# Editing a minibinder against a Bombus PDZ and LIM domain protein 4-like

Target, PDZ and LIM domain protein 4-like from Bombus (possibly a single domain): MDVDIKLSRSSNQAWGFRLSGGADFSFPMTVVRVSLGGLADQAGLKAGDIVTKVNGEAIQHLRHCEVRERLVNSGNEIMLSVVRNLKFKRAV

Starting binder, 63 residues: SVEEDKEDLYLIGSALARKNGFTEADDVTILTELLPSGRITATVRAPGGFRRVVDTDFLGDDV

All structures and binding changes here were predicted by computation, and none was measured.

1. For the I30->W mutant, we expected much weaker binding than for the starting design, which remained the current lead. In the binder's first strand, I30 had rested against target F88 and formed backbone hydrogen bonds with target K89 and A91. Tryptophan kept none of these and met target R90 instead, suggesting that its bulk disrupted the strand pairing.

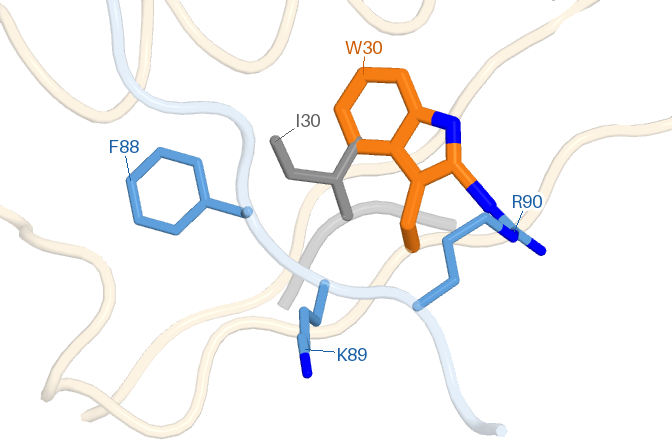
I30->W beside target F88, K89 and R90, with the old side chain gray, the new one orange and target residues blue. Only one of the repeated predictions is pictured each time, with dashes for its possible hydrogen bonds; some don't hold up in repeat predictions, and the text doesn't count them.

2. With A15->R, predicted affinity declined sharply. A15, in the binder's first helix, had nestled against target P28, T30 and I50. Arginine kept those neighbors and added hydrogen bonds to the target backbone at G48 and L86, but binder L11 and E24 lost contacts. The long, charged chain probably crowded a site suited to a methyl group.

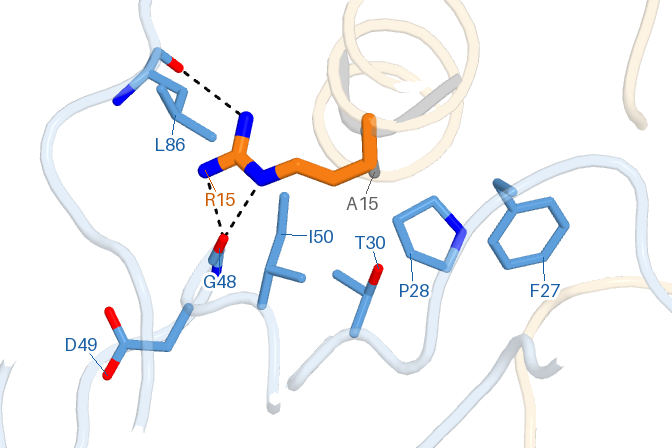
A15->R among target P28, T30, G48, I50 and L86.

3. All told, the mutant with R18->Q, T32->V and V53->I was predicted to bind more strongly, and it became the current lead. On the binder's first helix, R18 had simply leaned on target L86. Glutamine also reached target I50 and hydrogen-bonded to the backbone of R84 and L86. In the binder's strands, V32 only grazed target R90, and position 53 made no lasting contact before or after. Glutamine's amide offered a plausible explanation, but no edit was tested alone.

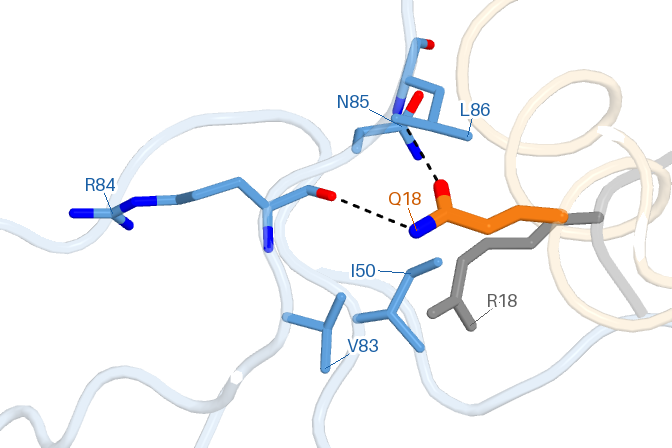
R18->Q near target I50, R84, N85 and L86.

4. L11->V was predicted to preserve the current lead's affinity and was not kept. The binder's helical L11 had lain against target V32, A47 and G48, whereas the shorter valine only skimmed that patch. Binder S14 also lost its hydrogen bonds to target N85 and L86. Apparently neither close packing here nor those bonds were essential.

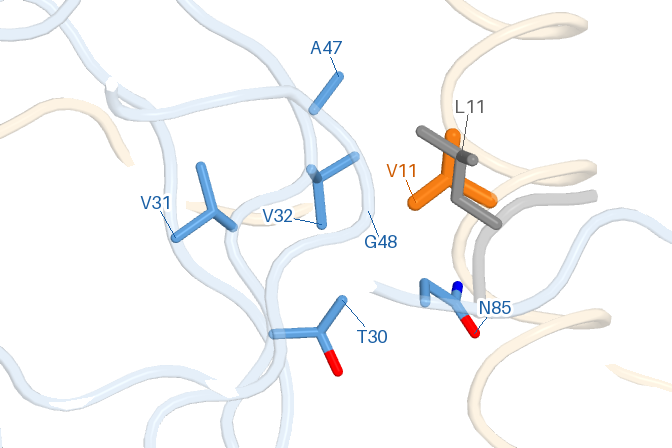
L11->V facing target V32, A47 and G48.

5. With Y10->A, F58->I and V63->P, the modelled grip was far looser than the current lead's. Binder position 10 lost its hydrogen bond to the backbone of target F88, while loop residue 58 stayed against target F25 and traded H64 for F27. The binder's terminal V63 had made backbone hydrogen bonds with target W15, G16 and F17. Proline, which has no amide hydrogen, made none, though it touched F17 and L71. That loss was a likely cause, but the other edits may have contributed.

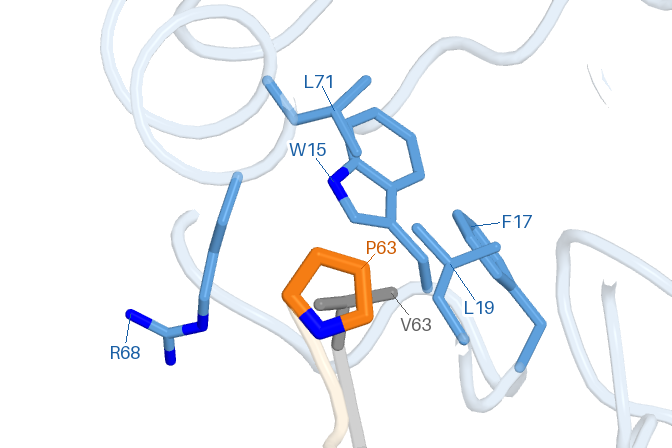
V63->P near target W15, F17 and L71.

6. The predicted effect of E7->Q, Q18->I and E24->S was neutral, so the current lead stood. At binder position 7, a salt bridge to target R90 became a hydrogen bond. Isoleucine at 18 gave up glutamine's backbone bonds but lay against target I50, N85 and F88. Serine at loop position 24 lost the bond to target K87's backbone. New nonpolar contacts may have offset the polar losses.

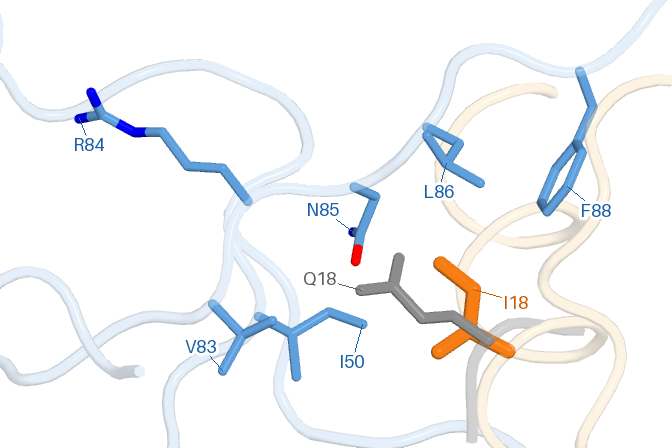
Q18->I near target I50, N85, L86 and F88.

7. For L16->Q, we expected binding on par with the current lead's, and the edit was dropped. The binder's helical L16 had touched target S26, and glutamine hydrogen-bonded to that serine's side chain and backbone. Such bonds often gain little because they replace bonds to water.

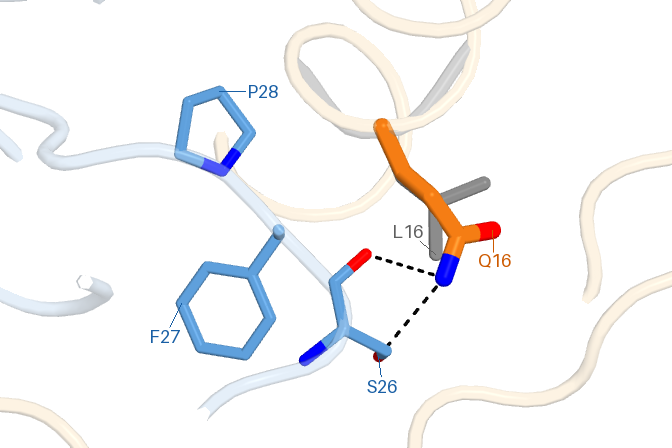
L16->Q beside target S26, F27 and P28.

8. With A15->Y, computed affinity fell steeply. The mutant could not be placed reliably on the target, so its contacts were unknown. As with arginine, the likely trouble was a large side chain in the small space against target P28, T30 and I50.

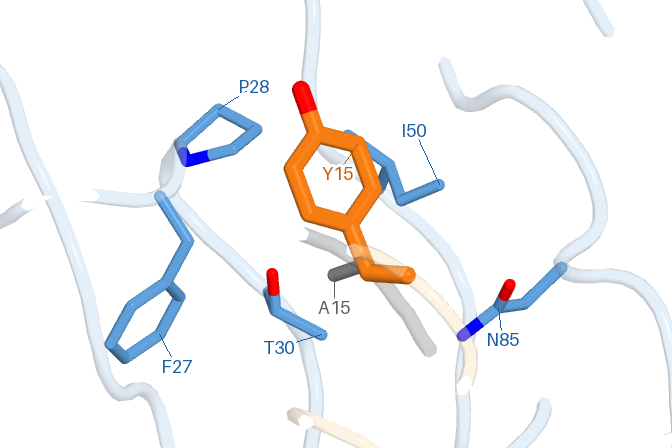
A15->Y near target P28, T30 and I50.

9. Overall, the F22->L mutant was predicted to bind about as well as the current lead, which was retained. Binder F22, in a loop, had rested on target F88, while leucine only brushed F88 and L86. The aromatic contact therefore seemed dispensable.

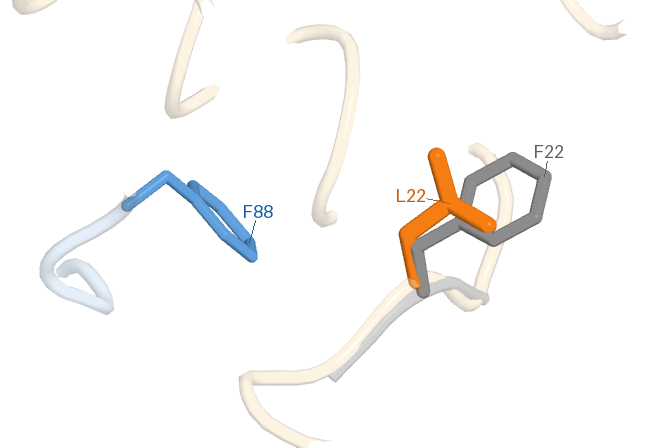
F22->L beside target F88.

10. Together, D5->W, V54->Q and V63->L were predicted to reduce affinity greatly relative to the current lead. Tryptophan removed the salt bridge from binder D5 to target R33, and polar glutamine lost binder V54's contact with target F27. The terminal leucine kept valine's backbone bonds and also touched target L19. The two lost contacts could explain the drop, although a poorer fit of leucine could not be excluded.

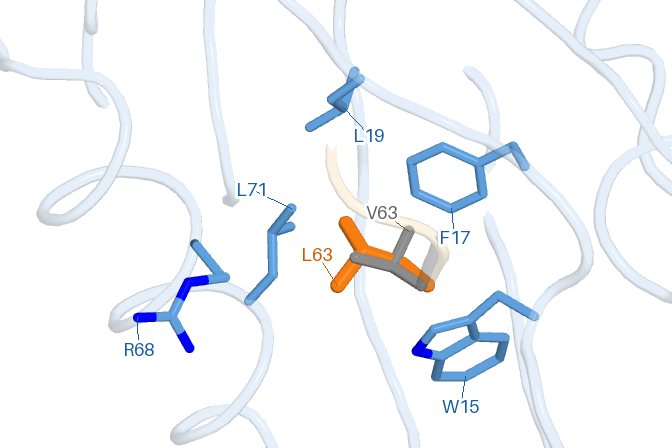
V63->L near target W15, F17 and L19.

11. The L59->I mutant's modelled grip was essentially no tighter or looser than before, and the edit was set aside. This binder loop residue had only grazed target R18, S20 and V32, and isoleucine made no persistent contact. There was probably little to lose.

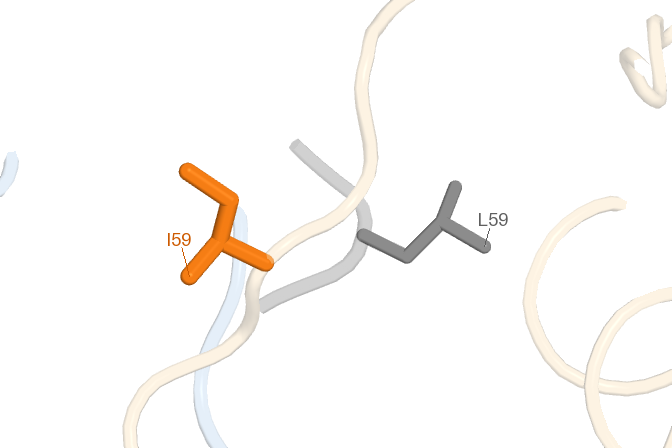
L59->I, with the old binder laid onto the new pose and no target residue close enough to draw.

12. The predicted effect of E4->L, D5->Q and D61->N was negative, leaving the current lead in place. Binder E4 and D5 both lost salt bridges to target R33. In the binder's last strand, N61 kept its hydrogen bonds to target L19 and H64, but the salt bridge to R68 became a hydrogen bond. Removing three negative charges opposite arginines probably explained the decline, though each edit's share was unknown.

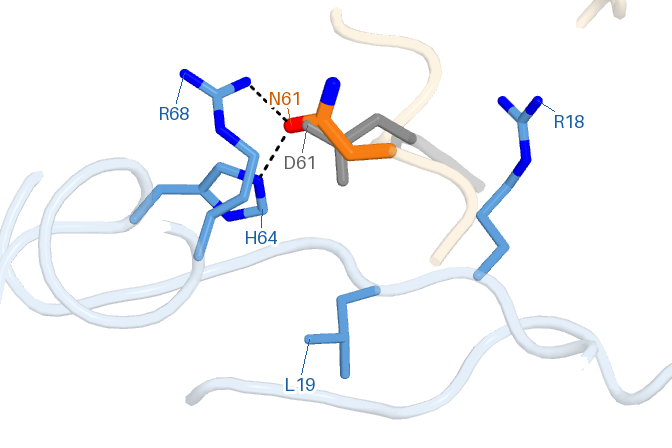
D61->N near target L19, H64 and R68.

13. For F22->P, E24->D and I30->R, we expected far weaker binding than the current lead's. No trustworthy bound arrangement emerged. The original binder residues had together contacted target L86 through K89, and A91. Proline may have distorted the loop, or arginine may have been repelled near target K89 and R90, but neither idea could be checked.

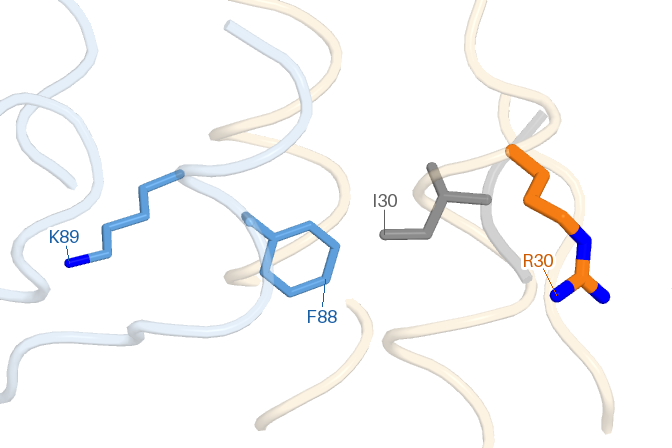
I30->R near target F88 and K89.

14. With F22->L, E24->D and V32->L, predicted affinity dropped markedly. Binder D24, shorter than glutamate, lost the bond to target K87's backbone, while L32 settled against target R90. Since F22->L alone had been neutral, suspicion fell on the other edits or the combination. The contacts did not settle it, because mutant 6 had lost the same K87 bond without a predicted cost.

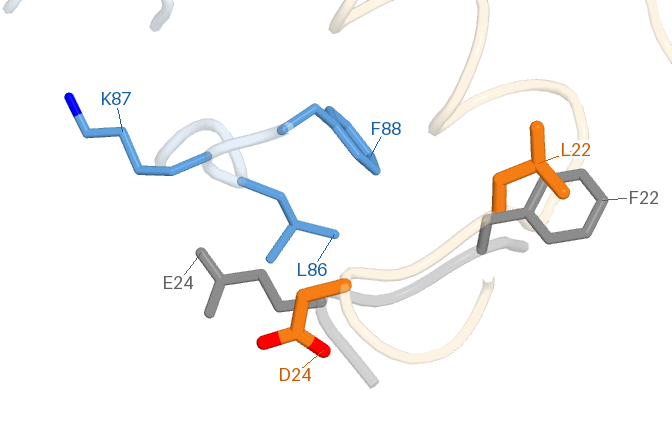
E24->D and F22->L beside target L86, K87 and F88.

15. All told, the D8->E mutant was predicted to bind more strongly, and it became the current lead. Like aspartate, glutamate on the binder's first helix formed salt bridges with target R18 and R33 and lay against V32 and R33. Elsewhere, binder I12 gained contact with target S20, and binder G60 and D62 made new contacts with target R18, while binder Q18 lost target I50. The extra methylene may have let the same charge pairs form with the binder better seated.

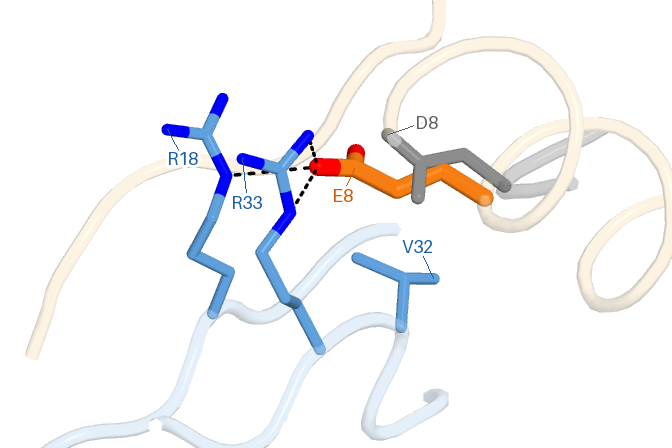
D8->E with target R18, V32 and R33.

16. Combined, A15->I, E24->D and I30->V were predicted to reduce affinity severely, and the current lead stayed. Binder I15 kept alanine's neighbors and added target L86, while D24 again lost the K87 bond. Binder V30 lost the contact with target F88 and the backbone pairing with K89 and A91. Crowding at 15 and an unpaired strand both fitted earlier results, but the causes could not be separated.

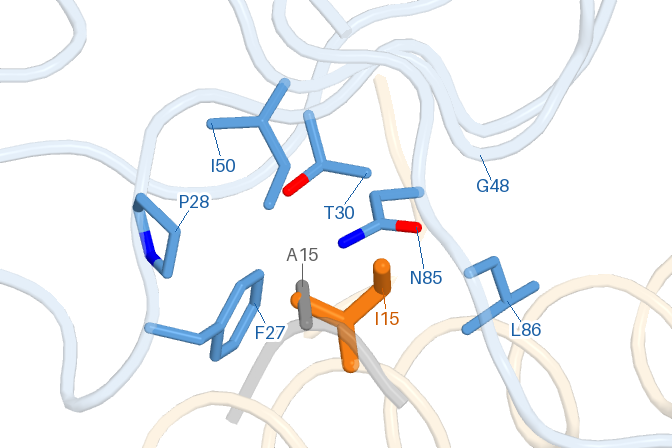
A15->I among target P28, T30, I50 and L86.

17. The A17->Y mutant's modelled grip was much looser than the current lead's. The binder's helical A17 had sat against target F88, whereas tyrosine found no stable target contact. Binder E7 also lost its salt bridge to target R90, and binder I12 lost target S20 and V32. The ring probably did not fit and shifted the helix.

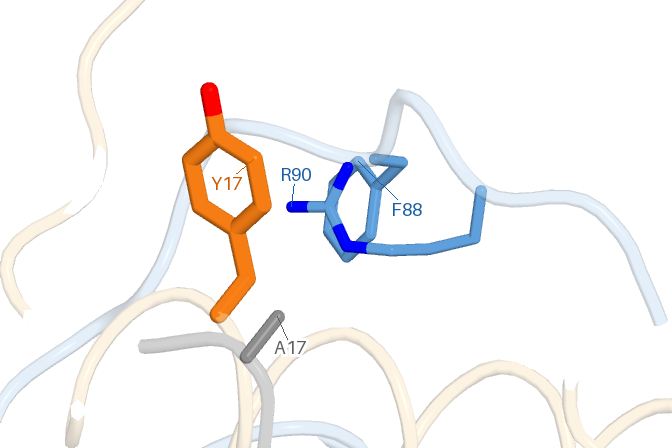
A17->Y near target F88 and R90.

The best design was mutant 15, carrying D8->E, R18->Q, T32->V and V53->I. It was predicted to bind far more strongly than the starting design, with a confidently modelled interface.

Final binder: SVEEDKEELYLIGSALAQKNGFTEADDVTILVELLPSGRITATVRAPGGFRRIVDTDFLGDDV

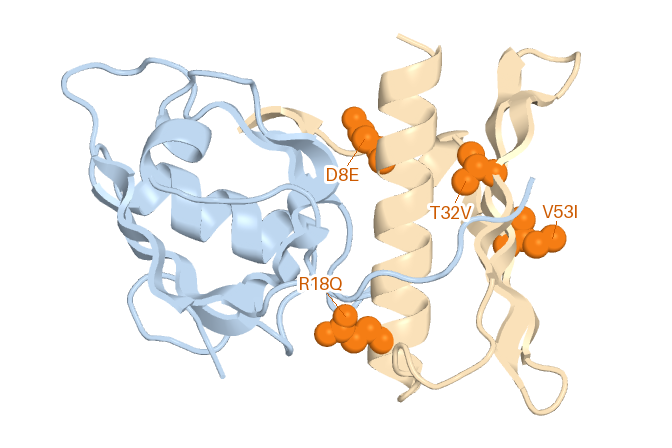
The whole final complex, with the target pale blue, the binder pale orange and side chains that differ from the start as orange spheres.

For this target, the predictions favored two backbone pairings. The binder's tail paired through D61 with target L19 and through V63 with target W15, G16 and F17. Binder I30 paired with target K89 and A91 while resting on F88. Between them, the first helix did best with small alanines at 15, facing target P28, T30 and I50, and at 17, facing target F88.

The predictions also favored acidic side chains opposite the target's arginines: glutamate at binder position 8 for R18 and R33 and, less certainly, E4 and D5 for R33 and D61 for R68. Uncharged glutamine or isoleucine appeared suitable at binder position 18, and positions 11, 16, 22 and 59 each tolerated the single edit tried.

The clearest things to avoid were bulky side chains at binder positions 15 and 17 and tryptophan at 30. Other replacements at 30, proline or leucine at 63, and aspartate at 24 appeared only in mutants with much weaker predicted binding, though always alongside other edits.